# Substitutions in a nanobody against a DUF4442 protein

The starting design is a 120-residue nanobody set against a DUF4442 domain-containing protein from Saprospiraceae. Every structure and binding outcome here is computed, not measured.

Target: MAFDRSLAKKLSNPWKFRLWMVKSLPMGLLSGMYIQSLDEQACVVVLKERWWIRNPFGSVFWAVMGMAAELSSGALVFAHAKGRNVKFILVGVEGEFFKKVKGKSYYFCETGSDVLRSIEQIVNPNDTSVVILQVTARDEAGQLLAEFRFRWQLKKPMN

Starting binder: QVQLQESGGGLVQAGGSLRLSCAASGSTYSPFYMGWYRQAPGKEREQVAGIFRNGITLYADSVKGRFTISRDNDTVYLQMNSLKPEDTAVYYCAAEIVDRSRGSRLEQYWGQGTQVTVSS

Folding the sequences together gives this model.
């Protein structure tokens, strides 16, 4: 199976995802982030502003924004990779911040076709491929708040 | 060279409707995001509505329930109903394109703007 729709449905279920985070990603649980939607092309993560994720300047702390943005790209990679037995690891990140984040913010990764293309470029076991996934952070009106680029390394393991 | 062509603005009475359209051309990449901003005299440009390639939409609170954004390929539409004098502004179309050959950086492109005037 190319794209794992069952996994995508589980990841975008807020209760199942929270239960998973209790054990596997407690920092994600504390942030209040969740996956709003995940399909073959895109992932959207939502992050509510909370006082414990603010920096001293009154904005959401950049690292919490980065975690939400990473999740949007990582969930997309995971849903493409799992059905193809591809391992993945984050190897780089860039970010630019344009506006202070107040209130709810949305993290959009729309590069699912690039993930698929990068997986298809892995010909032999143990070969790797690197894909750069772009993520935008926006408020409820769609105002661009930040931009990220995540470098994901993909590898097909030996049998 | 990416170009955005806006149309559909004009003068309308309060409570009326207008439909804006904007077509993006000149790129090999379909925009991930297209949207509408507006700027009234003496005010900052503000986001009005946006739509992603997958159909997800975002709206400013001041226009929710009155404005509807839609998209057909690289053309975006803004249906503006129940217009108020406060909606008077120049409306700008914007498109955001990510080009893999340029390090996957976000590039924003803007139209020339179309005037919307709502008289009371």
């Amino acid at each position: 199976m190319a794209f794992d729709r069952s996994l995508a449905k589980k990841l975008s279920n807020p209760w199942k995802f929270r239960l998973w985070m209790v054990k596997s990603l407690p920092m994600g649980l504390l942030s209040g982030m969740y996956i709003q939607s995940l399909d073959e092309q895109a992932c959207v993560v939502v992050l509510k502003e909370r006082w414990w994720i603010r920096n001293p300047f009154g904005s959401v702390f950049w690292a919490v924004m980065g975690m939400a943005a990473e999740l949007s790209s990582g969930a997309l990679v995971f849903a493409h990779a799992k059905g193809r037995n591809v391992k993945f690891i984050l190897v780089g990140v860039e970010g630019e911040f344009f506006k202070k984040v107040k209130g709810k913010s949305y993290y959009f990764c729309e590069t699912g076709s690039d993930v698929l293309r990068s997986i298809e470029q892995i010909v032999n076991p143990n070969d790797t491929s690197v894909v750069i996934l772009q993520v935008t952070a926006r408020d409820e009106a769609g105002q661009l708040l930040a931009e990220f680029r995540f470098r994901w390394q993909l590898k097909k393991p030996m049998n | 060279q990416v170009q955005l062509q806006e149309s559909g603005g004009g003068l309308v009475q309060a409570g009326g409707s207008l439909r804006l359209s904007c077509a993006a051309s000149g790129s090999t990449y379909s925009p991930f995001y297209m949207g509408w901003y507006r700027q009234a005299p003496g005010k900052e440009r503000e986001q009005v509505a946006g739509i992603f390639r997958n159909g997800i939409t975002l709206y400013a609170d001041s226009v929710k329930g009155r404005f509807t954004i839609s998209r057909d390929n690289d053309t975006v539409y803004l249906q503006m109903n129940s217009l108020k004098p406060e909606d008077t502004a120049v409306y700008y179309c914007a498109a955001e394109i990510v080009d893999r050959s340029r390090g996957s950086r976000l590039e924003q492109y803007w139209g020339q703007g179309t005037q919307v005037t709502v008289s009371s």

Numbering is sequential along each chain, not by an antibody scheme. CDR1 and CDR2 cover the target's Phe108, Glu110 and Arg138, while CDR3 reaches across neighboring strands toward a helix.

## L58M and G103V

The binder's Leu58, in CDR2, rests on target Phe108, Arg138 and Gly142, while its Gly103, in CDR3, grazes Ile132 and Arg149. If tested, this mutant is expected to come out far behind the start. The model cannot place it reliably, so contacts offer no explanation.

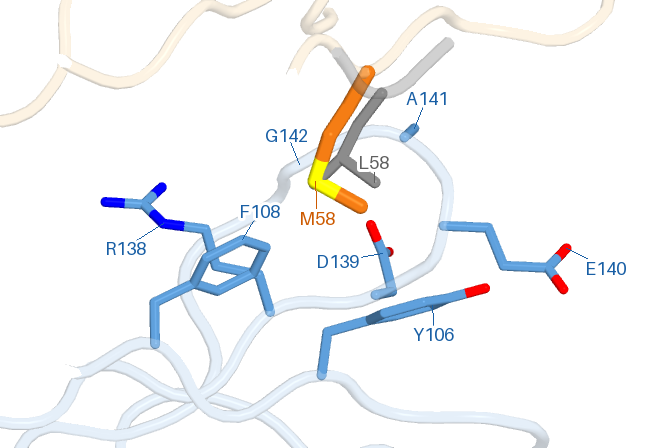
L58M near target Phe108, Arg138 and Gly142, with the old side chain gray, the new one orange and target residues blue. In every panel, a dashed line is a polar contact in that particular model; the description keeps to bonds found in a majority of the models.

## Y33K, F52L and L58H

All three original residues touch target Arg138, and Tyr33, in CDR1, also hydrogen-bonds to the target's Gly142 backbone. From what the model says, this combination likely diminishes binding greatly. No convincing pose emerges. Lysine beside an arginine could be repulsive, but no substitution is isolated.

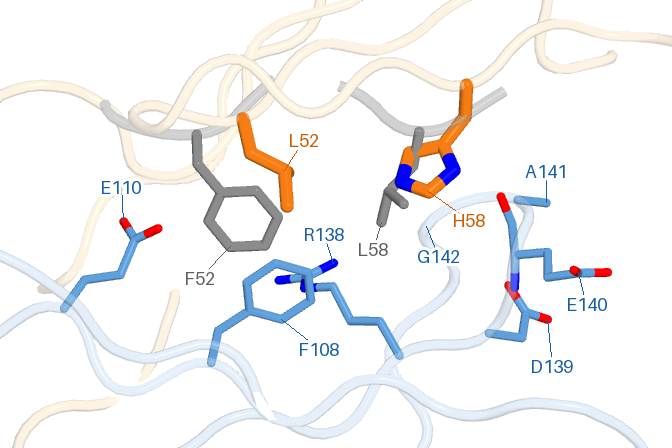
L58H and F52L near target Phe108, Glu110 and Arg138.

## L58M

Here only Leu58 changes, at its spot against target Phe108, Arg138 and Gly142. With this substitution, predicted binding goes up, giving a new running best. Met58 keeps those partners and adds Tyr106 and Glu140, probably because its longer, flexible side chain follows the surface better. That implicates G103V in the first mutant's loss.

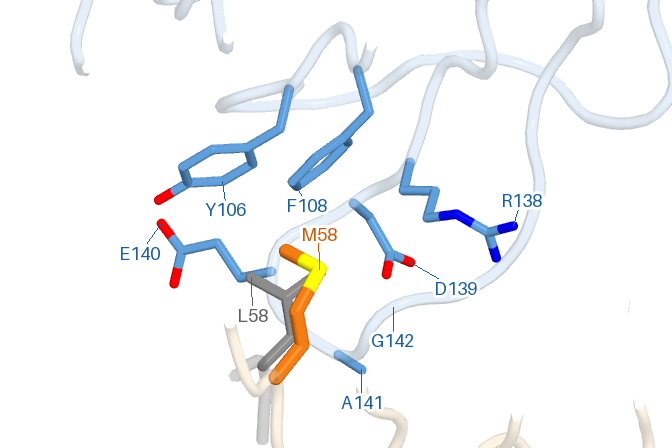
L58M among target Tyr106, Phe108, Arg138 and Glu140.

## F52M and I56V

In CDR2, Phe52 lies against target Phe108, Glu110 and Arg138, and Ile56 touches Phe108. Modelled binding after these substitutions is stronger, and both are carried forward.

The new side chains keep the same partners. The binder's Asn54 gains a backbone hydrogen bond to target Glu110, and Met58 trades Tyr106 for Ala141, while Tyr33 loses its bond to Gly142. Slimmer side chains may let the loop settle differently, though neither can be credited alone.

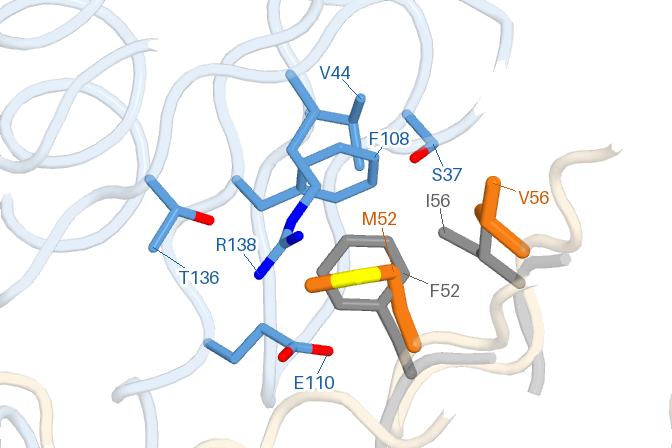
F52M and I56V beside target Phe108, Glu110 and Arg138.

## R105W

Arg105, in CDR3, forms salt bridges with the target's Glu94 and Glu96, despite lying against its Arg149. If tested, R105W should fall far behind the running best. Tryptophan touches all three, plus Glu147, but cannot pair with the acids, and the binder's Ser104 loses contact with target Ile132. Charge appears to matter more than bulk here.

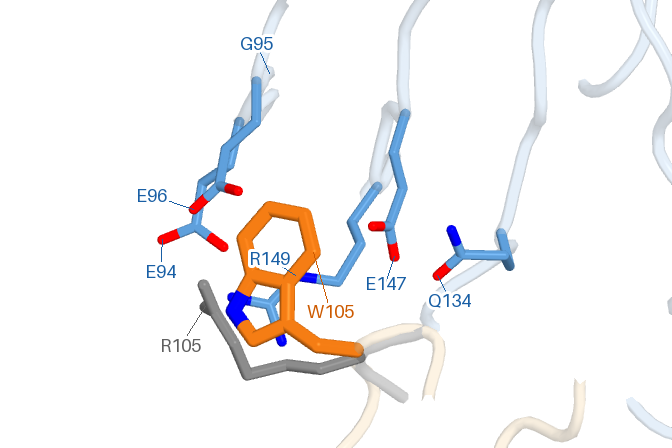
R105W facing target Glu94, Glu96, Glu147 and Arg149.

## T28I

Thr28, in CDR1, makes no lasting contact with the target. The model suggests T28I has essentially no effect on binding, so it is not kept. Isoleucine likewise finds no partner.

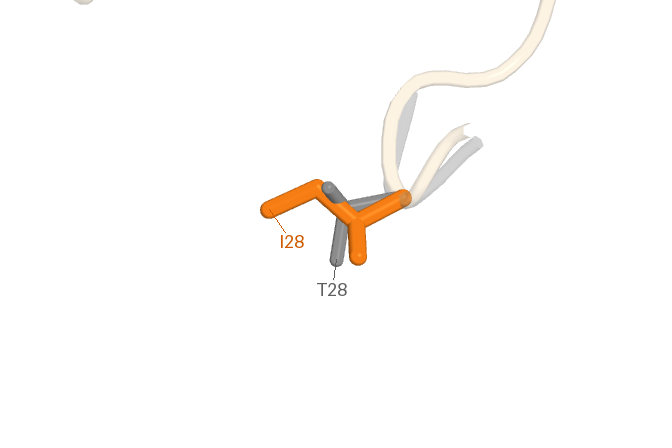
T28I, with no target residue close enough to draw.

## M52F, D99N and S104G

Met52 touches target Phe108, Glu110 and Arg138. In CDR3, Asp99 has no steady partner and Ser104 meets target Ile132. With these substitutions applied, predicted binding drops sharply.

Phe52 keeps the same partners, Asn99 stays free and Gly104 only brushes the target. The binder's Tyr33 regains its hydrogen bond, but Asn54 loses its own, Val56 leaves target Phe108 and Met58 leaves Arg138. The returning ring may unsettle CDR2, although it is not tested alone.

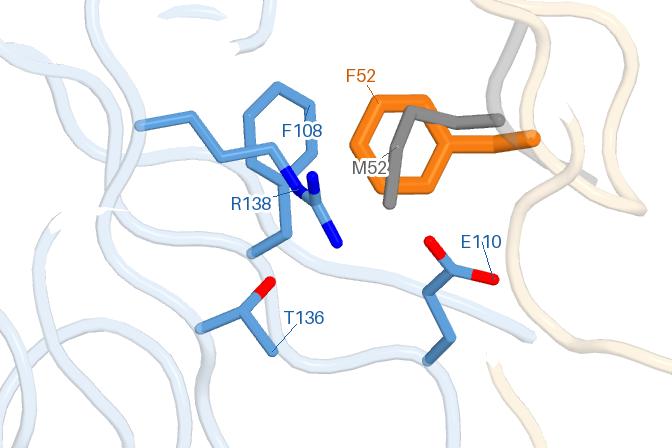
M52F against target Phe108, Glu110 and Arg138.

## Y29E, V98I and S104G

Tyr29, in CDR1, has no regular target contact, while CDR3's Val98 and Ser104 touch target Gln134 and Ile132, respectively. Computed binding after this trio is stronger, making it the running best.

Glu29 remains free, Ile98 stays on Gln134, and Gly104 skims Gln134, Glu147 and Arg149. The binder's Asn54 also reaches target Ala42. Isoleucine may fill space better, or glycine may relax the loop, but the contacts do not settle it.

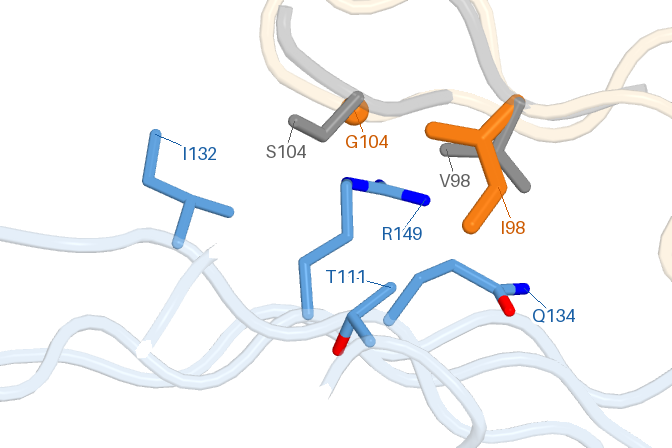
S104G and V98I near target Ile132, Gln134 and Arg149.

## Y59L

Tyr59, in CDR2, shares a backbone-to-backbone hydrogen bond with target Glu140. If tested, Y59L is expected to finish about level with the running best, which stays unchanged. Leucine keeps the bond, which needs no particular side chain.

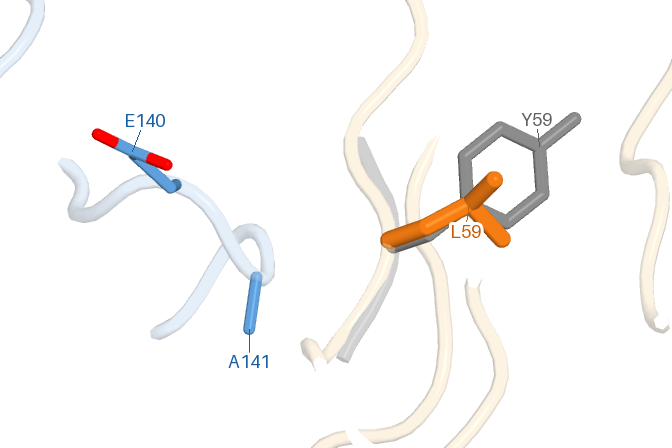
Y59L beside target Glu140 and Ala141.

## Y33I, M58N and E96L

Tyr33 and Met58 both lean on target Arg138, and the binder's own Glu96, in CDR3, forms a salt bridge with it. According to the model, this mutant likely binds far more weakly. It has no dependable pose. Changing three partners of one arginine plausibly dismantles the site, but their shares are unknown.

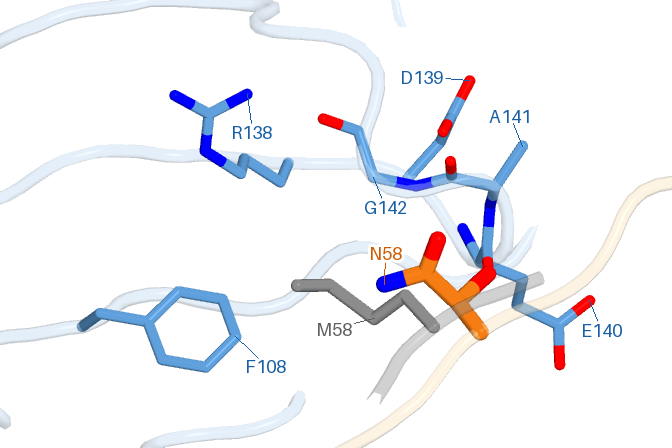
M58N near target Phe108, Arg138 and Gly142.

## Y59L and S101E

Tyr59 holds target Glu140 through the backbone, and Ser101, in CDR3, has no steady partner. With both substitutions, predicted binding stays about flat, and neither is kept. The backbone bond survives, and Glu101 finds nothing to pair with.

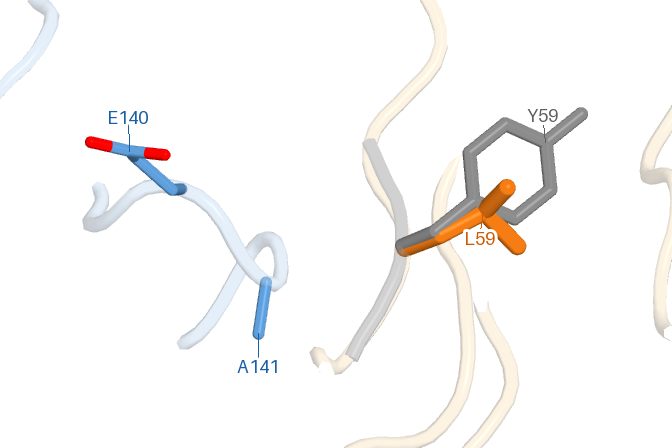
Y59L next to target Glu140 and Ala141.

## F32D

Phe32, in CDR1, covers target Glu110 and Thr111. Modelled binding after F32D is weaker. Aspartate gives up that packing and puts a negative charge near Glu110, both likely costs.

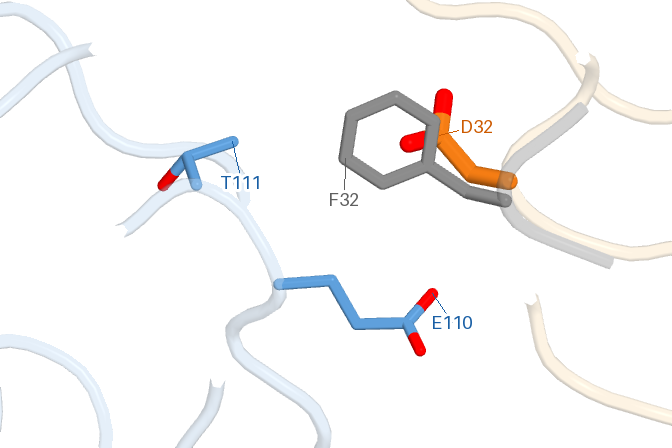
F32D by target Glu110 and Thr111.

## Y33D, R53G and G103D

Tyr33 rests on target Arg138, CDR2's Arg53 makes backbone-mediated hydrogen bonds with Glu110, and Gly103 grazes Ile132 and Arg149. If tested, this mutant should trail the running best.

Asp33 forms a salt bridge with Arg138 but also sits near the acidic Glu110. Gly53 keeps its backbone bond, Asp103 meets Ile132, and the binder's Phe32 loses both its target partners. Repulsion and lost packing may outweigh the new bridge.

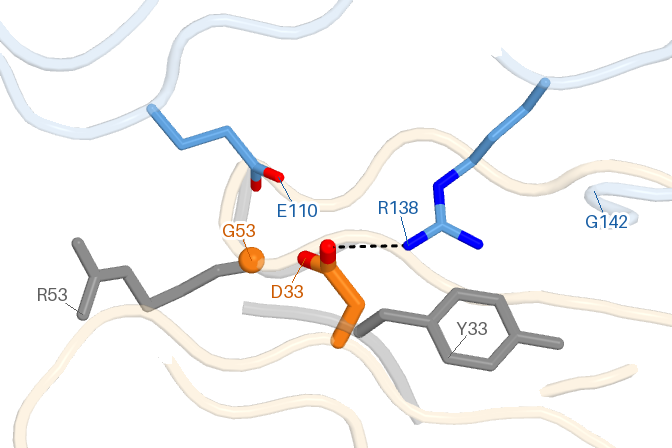
Y33D and R53G near target Glu110, Arg138 and Gly142.

## Y33N

This time Tyr33, lying on target Arg138, changes alone. The model indicates that Y33N likely diminishes binding. Asparagine still touches Arg138, but the binder's framework Gln47 shifts its hydrogen bond from target Ala141 to Gln143, and its Leu106 leaves target Thr136. An aromatic ring probably supports the arginine better, consistent with the losses in every mutant replacing Tyr33.

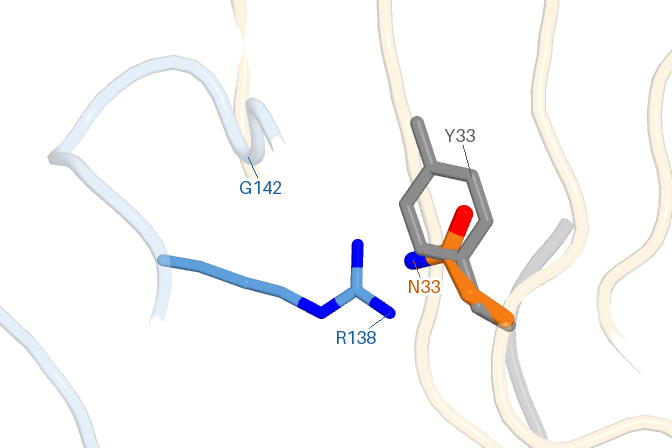
Y33N beside target Arg138 and Gly142.

## Y59L and D99N

Tyr59 bonds to the target's Glu140 backbone, while Asp99 has no lasting contact. With this pair applied, predicted binding holds about steady, so neither is kept. Leu59 retains the bond and Asn99 stays free. Since D99N is tolerated here and S104G was part of an improvement, M52F becomes the likeliest cause of that earlier trio's drop.

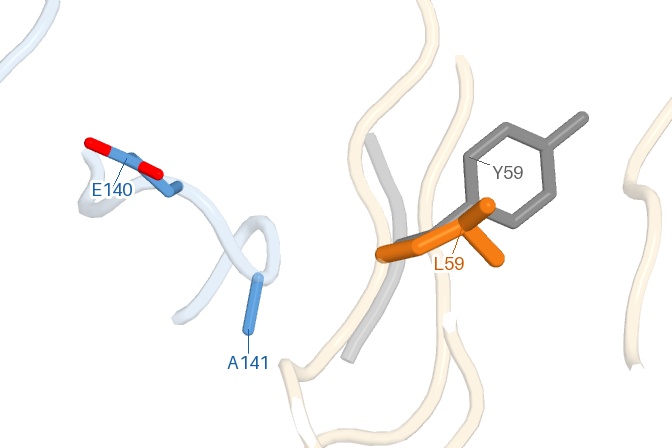
Y59L alongside target Glu140 and Ala141.

## What this target wants

The best design carries Y29E, F52M, I56V, L58M, V98I and S104G. It is predicted to bind far better than the start, with a confidently modelled interface.

Final binder: QVQLQESGGGLVQAGGSLRLSCAASGSTESPFYMGWYRQAPGKEREQVAGIMRNGVTMYADSVKGRFTISRDNDTVYLQMNSLKPEDTAVYYCAAEIIDRSRGGRLEQYWGQGTQVTVSS

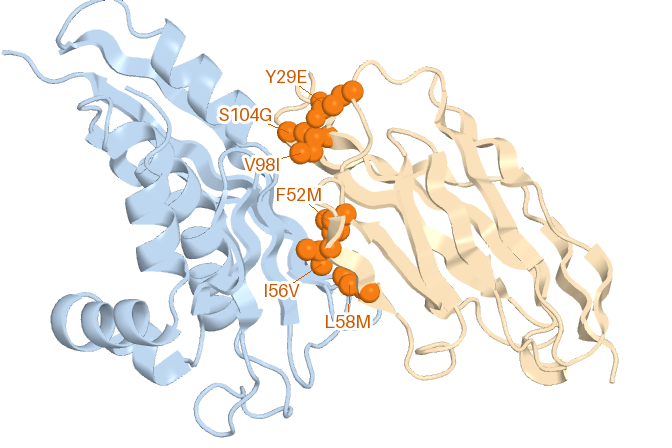
The final complex, with the target pale blue, the binder pale orange and side chains that differ from the start as orange spheres.

The predictions favor surrounding target Arg138 with an aromatic ring at binder position 33, flexible methionines at 52 and 58, and an acid at 96, though only 33 and 58 were tested singly. With Val56, the methionines also cover target Phe108. Binder Phe32 suits target Glu110 and Thr111, while binder Arg105 supplies positive charge to the target's Glu96. Binder Ile98 and Leu106 add nonpolar packing along the strands.

The substitutions tried at binder positions 28, 59, 99 and 101 make little predicted difference. The predictions argue against an acid at 32, a small polar residue at 33, tryptophan at 105 and, less directly, valine at 103 or phenylalanine at 52 alongside Val56.